The starting design was a nanobody that rested all three of its binding loops (CDRs) on a helix, a strand and a loop of its target, an electron transfer flavoprotein alpha/beta-subunit N-terminal domain-containing protein from Pseudomonadota.

Target sequence: MKKQILVIAKCNKVEALRVGVGLTLLNDAVQIDVLGGIEDSPEIREQLEVVDFAEIPYALLDESASAYSRLAADVLRADVVYVI

Starting design: QVQLQESGGGLVQPGGSLRLSCAASGDVRSINSVGWYRQSPGKQRELVATIAFTGRTEHVYSVKGRFTISRENAKNAWYLQMNSLKPEDTGVYYCHALRFSGRESWGQGTQVTVSS

The two are predicted to dock like this:
Amino acid sequence: MKKQILVIAKCNKVEALRVGVGLTLLNDAVQIDVLGGIEDSPEIREQLEVVDFAEIPYALLDESASAYSRLAADVLRADVVYVI
Amino acid sequence: QVQLQESGGGLVQPGGSLRLSCAASGDVRSINSVGWYRQSPGKQRELVATIAFTGRTEHVYSVKGRFTISRENAKNAWYLQMNSLKPEDTGVYYCHALRFSGRESWGQGTQVTVSS
């Protein structure tokens, strides 16, 4: 049975994106929630292109109440949560 | 900041077509994705279609095959081609931009009315 995995990108966002891609290669469903802004760097944009090509859903969450509600909902749906 | 201006709405008969335009100004390179949303009176604003900075598109089931989101990079403009319009497509259509920072921008909306 396929697991629902949430990757929360908090501290090392490039690594969080890379981990998310790797986890889909193991046939699990992955959602990536990015907390705060993403630094505007070629490495991060390139990694987001890989994530998007792999059709892995991701959310860019600011500090709004709606963003926190989305994060909470994603946590409740997940079987496994990584915080990176 | 990103500012968005919609245009192209109007009154059309069922089965007709409209093309909505969304022009962006300001820090347009910061845009991760653009979407079109619509809102009927007394209902919540709902997603219609999105296009990511990569060009990948998604459309909700109710509009698949009838609506197409697209982008013209040279003009910093996004479009929603709406074909085979139905009365239930009536509403205010909003352009939405999500930036890489997680911040959002909304246009003021353009009215689409589908009525016989």

Residues are numbered sequentially along each chain, not by an antibody scheme. In CDR1, R29 hydrogen-bonded through its backbone to target R45, while N32 hydrogen-bonded to target Y58 and lay against target L60. In CDR2, F53, T54 and R56 covered the target helix at L48, E49 and D52. In CDR3, L98 met target L60, and F100 leaned on target R45 and L48 while pairing backbones with target I38. All structures and binding outcomes here were computed, not measured.

The S30G+A52F+R99N variant was predicted to bind better than the starting design. All three new residues only grazed the target, with F52 near target Y58, and binder R29 lost its backbone hydrogen bond. The contacts did not explain the gain, but this became the best design so far.

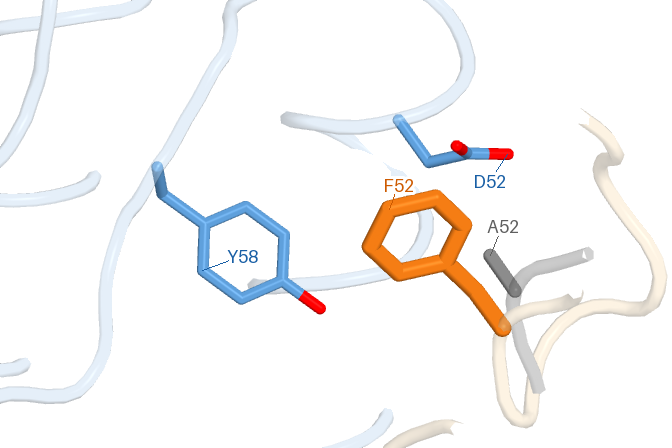
A52F beside target D52 and Y58, with the old side chain gray, the new one orange and target residues blue. In every panel, a dashed line is a polar contact in that particular model; the text goes by what most predictions agree on, which may be fewer bonds.

Once R29S+G30S+N32F+F100L was made, the modelled grip was far looser than that of the best design so far. F32 spread across target L48, Y58 and L60, but L100 kept only target D40, losing the backbone bond to I38, and binder L98 left target L60. Weaker CDR3 anchoring may have outweighed any gain in CDR1.

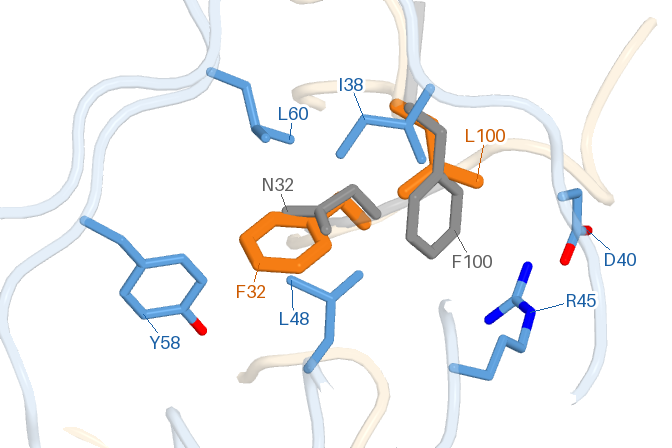
F100L and N32F among target I38, D40, R45, L48, Y58 and L60.

With R56Y+S101P+G102R in place, predicted binding was far weaker, and the nanobody could not be placed reliably. Tyrosine removed the charge behind R56's salt bridge to target D52, and proline may have distorted the backbone next to binder F100.

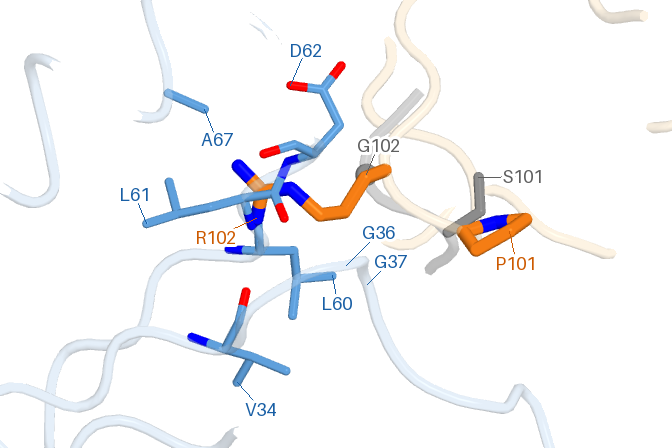
G102R and S101P overlaid on the earlier pose, near target G36, G37, L60 and D62.

For G30Y+L98K+S101Y+G102N, the computed verdict was a greatly impaired binder. No trustworthy complex emerged. Three small residues at the edge of the interface had grown and the leucine against target L60 had become charged, so crowding or lost hydrophobic contact were possible causes.

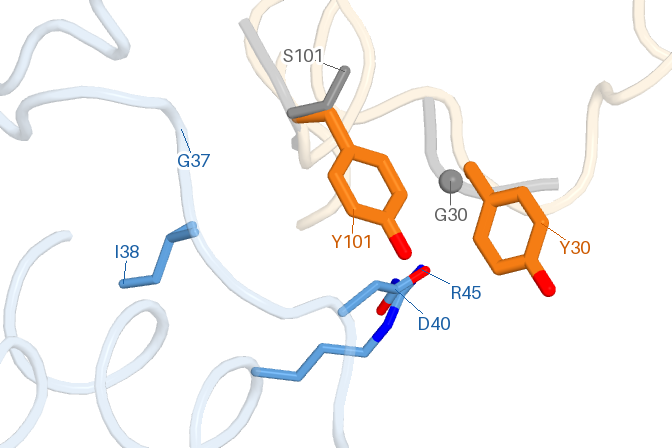
S101Y and G30Y overlaid on the earlier pose, near target G37, I38, D40 and R45.

N32F+L98R+G102L rendered the binder more potent in the prediction. F32 traded a hydrogen bond for contact with target L48, Y58 and L60, a hydrophobic patch suited to an aromatic ring. R98 exchanged packing against target L60 for a salt bridge to D62, and L102 settled onto target G36, G37, L60 and D62, a surface glycine had hardly reached. Binder R29 regained its backbone bond, while F100 lost touch with target L48. No single swap could be credited, and all three were carried forward.

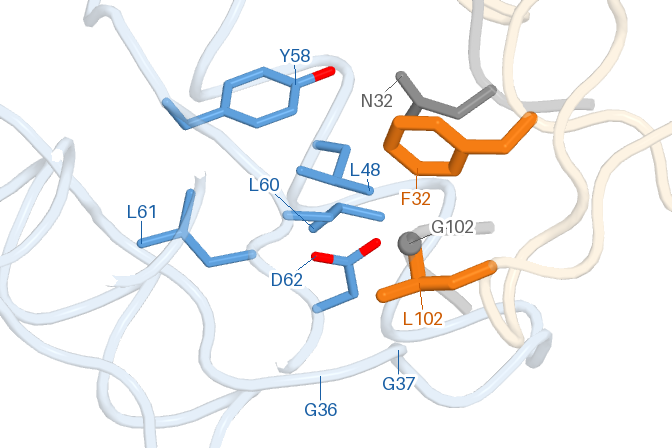
N32F and G102L against target G36, G37, L48, Y58, L60 and D62.

In predicted binding, the G30W+T54Y+R56L variant was severely impaired relative to the new best design so far. It had no dependable pose. Both polar links to target D52, the hydrogen bond from T54 and the salt bridge from R56, had been swapped away, and two bulky rings may have been hard to accommodate.

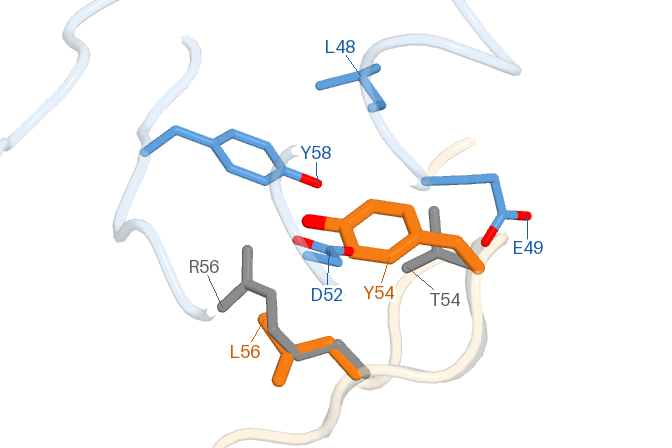
T54Y and R56L overlaid on the earlier pose, near target L48, E49, D52 and Y58.

After F52I+F53L+T54H+S101G, the binder was expected to hold the target much more loosely. L53 kept target L48 but lost R45, and H54 lost target L48 and the hydrogen bond to D52. Binder F32 and R56 also shed helix contacts, suggesting a poorer fit along the helix despite I52's new contact with target Y58.

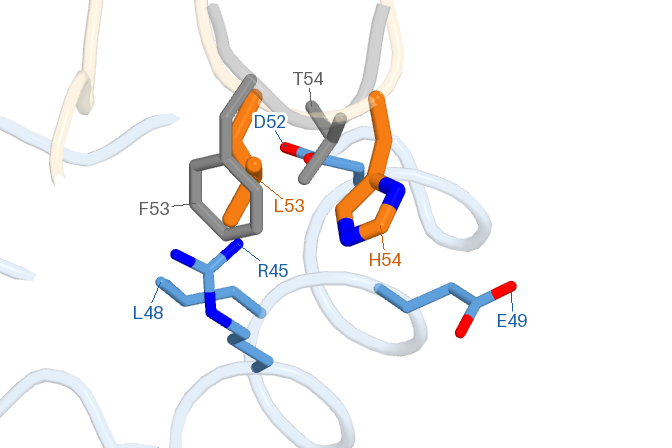
T54H and F53L beside target R45, L48, E49 and D52.

With F32Y+F52E+S101N+L102R, computed binding fell far below that of the best design so far. The binder's position was left uncertain. Two hydrophobic contact residues had become more polar, and E52 may have brought negative charge too near an already acidic target surface.

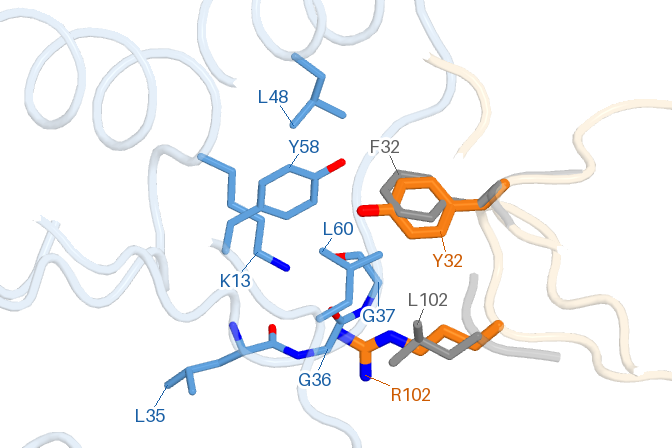
L102R and F32Y overlaid on the earlier pose, near target G36, G37, L48, Y58 and L60.

The prediction for F32H+R56P+F100K was a much poorer binder. No convincing arrangement was found. Each loop had given up a contact residue: the phenylalanine on the target's hydrophobic patch, the arginine paired with target D52, and the phenylalanine against target I38, D40 and R45.

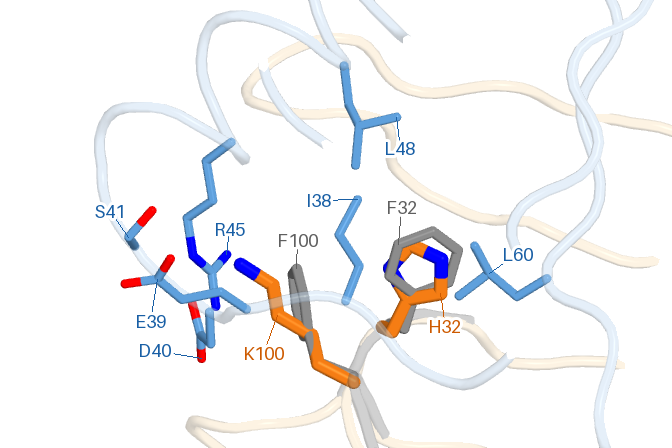
F100K and F32H overlaid on the earlier pose, near target I38, D40, R45, L48 and L60.

F52N+T54H+F100Y+L102D made the modelled binder less potent. It adopted a different pose, in which N52 hydrogen-bonded to target D52 but H54 and Y100 had no lasting contacts. D102 sat near target E46, a probably repulsive pairing of acids in place of the leucine's broad packing.

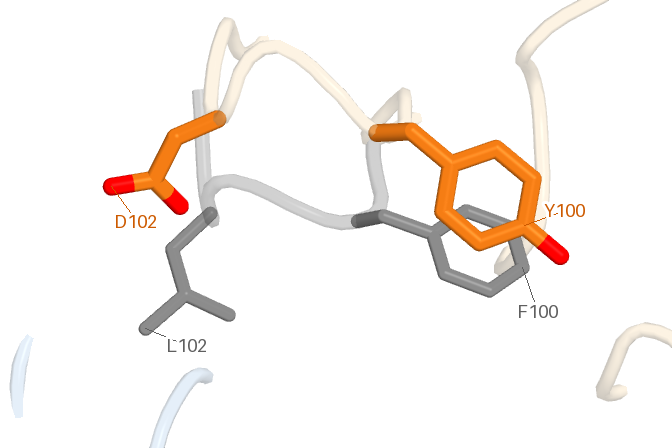
F100Y and L102D, with the old binder overlaid on the new pose and no target residue close enough to draw.

As for R29I+F32Y+F52L+F53T, its predicted binding was heavily impaired. The nanobody again sat differently, with Y32 hydrogen-bonded to target E49 and L52 against target D52 and the target's own F53. Binder I29 and T53 made no stable contact, and the new interactions apparently could not replace the old.

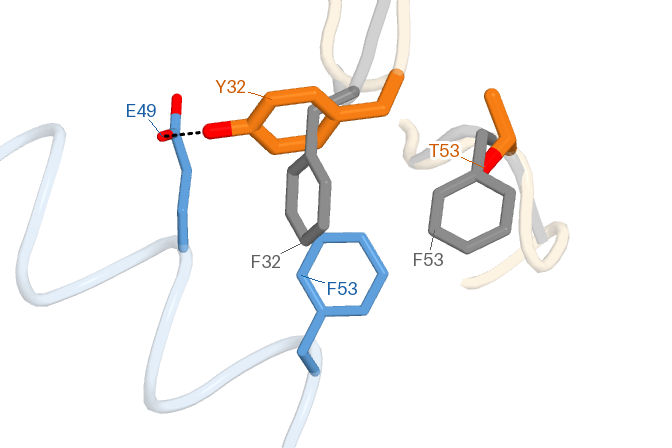
F32Y and F53T near target E49 and F53, with the old binder overlaid on the new pose.

Once R29L+F32V+F53I was introduced, the expected grip slackened sharply, and no reliable binding mode remained. Valine and isoleucine are hydrophobic but shorter than phenylalanine and branched near the backbone, so they may have failed to fill the space the rings had occupied around target L48.

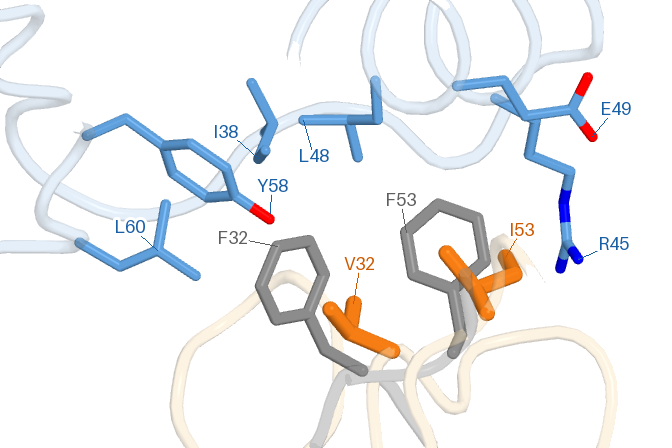
F32V and F53I among target I38, R45, L48, E49, Y58 and L60.

With R29S+F32N+F100Y in place, modelled binding was much weaker. S29 kept the backbone bond to target R45 and Y100 kept the phenylalanine's contacts, whereas N32 only brushed target L48, Y58 and L60. Uncovering that patch seemed the likeliest cause, though a cost from tyrosine's hydroxyl could not be excluded.

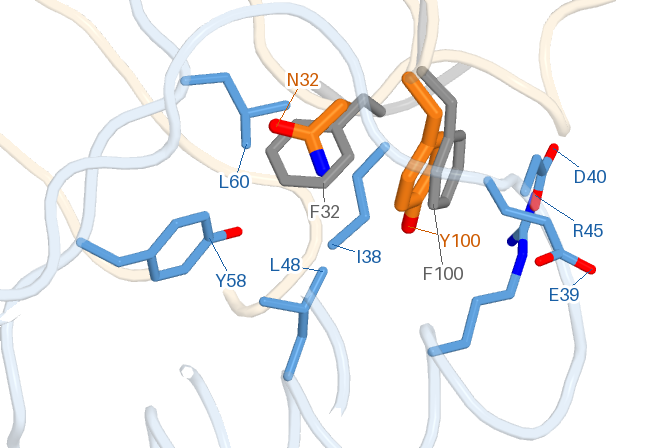
F100Y and F32N among target I38, D40, R45, L48, Y58 and L60.

For F32Y+T54A+F100I, the predicted verdict was a far weaker binder. The pose shifted. Y32 hydrogen-bonded to the backbone of target L60 but left L48, A54 lost the hydrogen bond to target D52, and I100 kept its backbone pairing but left target R45. Binder R29 now pressed against that arginine, bringing two positive charges together, probably at a cost.

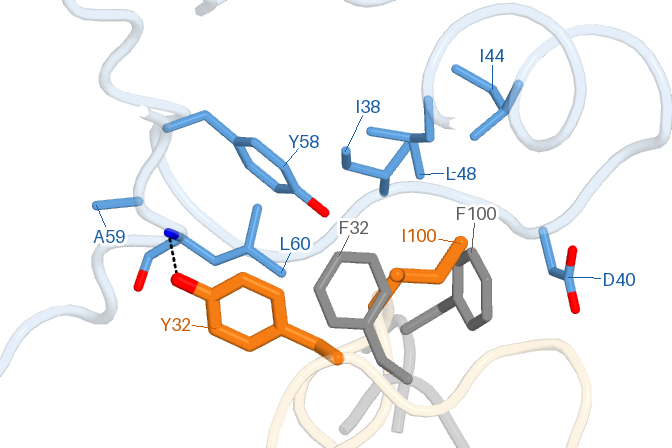
F100I and F32Y among target I38, D40, L48, Y58 and L60.

R56E+R98Q+F100S+L102Y left the binder far less potent by computation, with no credible placement on the target. The salt bridges to target D52 and D62 were both removed, E56 risked repelling the former, and serine offered little in place of the F100 ring.

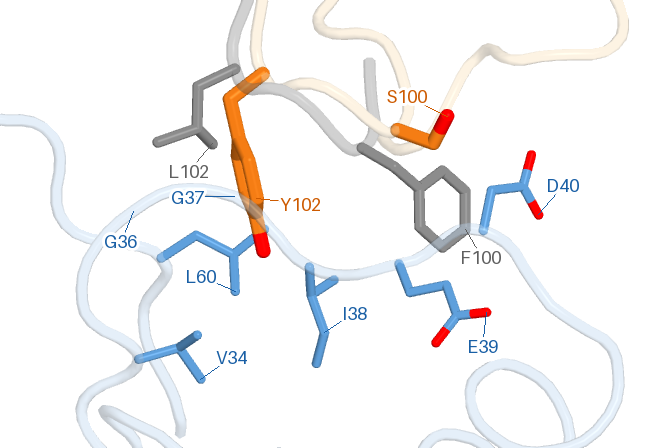
L102Y and F100S overlaid on the earlier pose, near target G36, G37, I38, D40 and L60.

The F32D+F52Y+L102I variant was greatly impaired in modelled binding. Its pose was too uncertain to interpret. Burying aspartate on the target's hydrophobic patch would be costly, because a charged group must shed water there, but the other swaps may also have contributed.

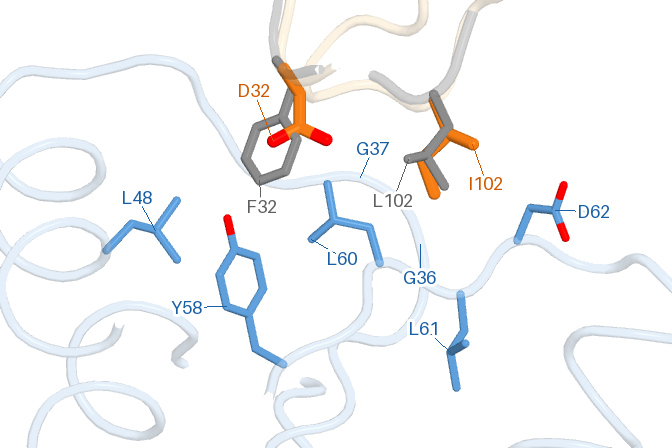
L102I and F32D beside target G36, G37, L48, Y58, L60 and D62.

After F52W+R56G+L102H, the predicted hold was far looser, and the complex was poorly defined. Glycine left no side chain to reach target D52, histidine put a polar ring where leucine had lain against target G36, G37 and L60, and tryptophan may have been too bulky.

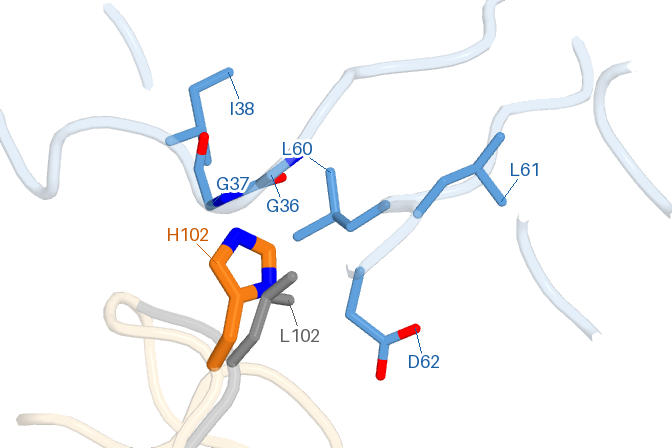
L102H overlaid on the earlier pose, near target G36, G37, L60 and D62.

With R29D+F52V+R56K+N99S in place, predicted binding was stronger than for the best design so far. D29 kept the backbone bond to target R45, V52 skimmed target D52 and Y58, and S99 stayed out of contact. K56 still lay against target D52, without the salt bridge. The contacts gave no clear reason for the gain, although an acid may suit the neighbourhood of target R45 better than arginine did. All four swaps were kept.

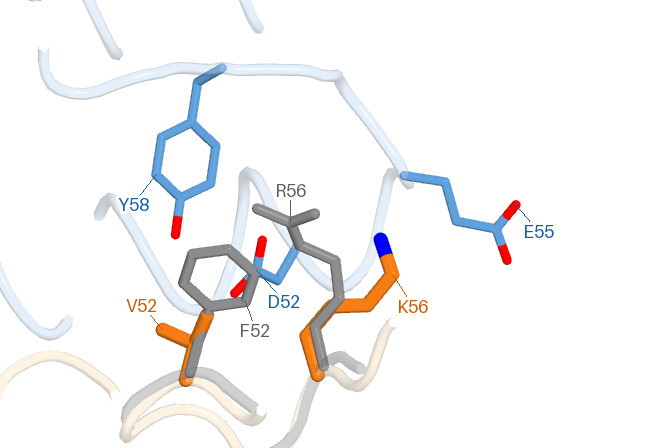
R56K and F52V beside target D52, E55 and Y58.

The R29D+F52V+R56K+N99S variant was the best overall and was predicted to bind far better than the starting design, from which it differed by R29D+S30G+N32F+A52V+R56K+L98R+R99S+G102L.

Final design: QVQLQESGGGLVQPGGSLRLSCAASGDVDGIFSVGWYRQSPGKQRELVATIVFTGKTEHVYSVKGRFTISRENAKNAWYLQMNSLKPEDTGVYYCHARSFSLRESWGQGTQVTVSS

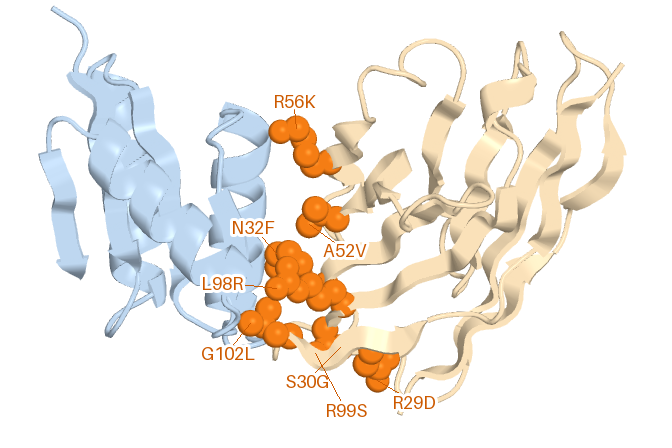
The final complex, with the target pale blue, the binder pale orange and side chains that differ from the start as orange spheres.

Because swaps always came in groups, the preferences at single positions remained inferences. The predictions favored a hydrophobic centre built from all three loops: binder F32 on target L48, Y58 and L60; binder F53 on target R45 and L48; binder F100 on target I38, D40 and R45, with its backbone bonded to I38; and binder L102 across target G36, G37, L60 and D62. Around these, they favored polar contacts: a small hydroxyl-bearing T54 and a basic residue at 56 facing target D52, a backbone bond from position 29 to target R45, and R98, which ended up hydrogen-bonded to the backbone of target L60.

Binder positions 29, 52 and 99 accepted quite different side chains. The changes to avoid were those found only in variants predicted to bind more poorly: shrinking the three phenylalanines or making them polar, even by one hydroxyl, replacing T54 or L102, and removing the positive charge at 56.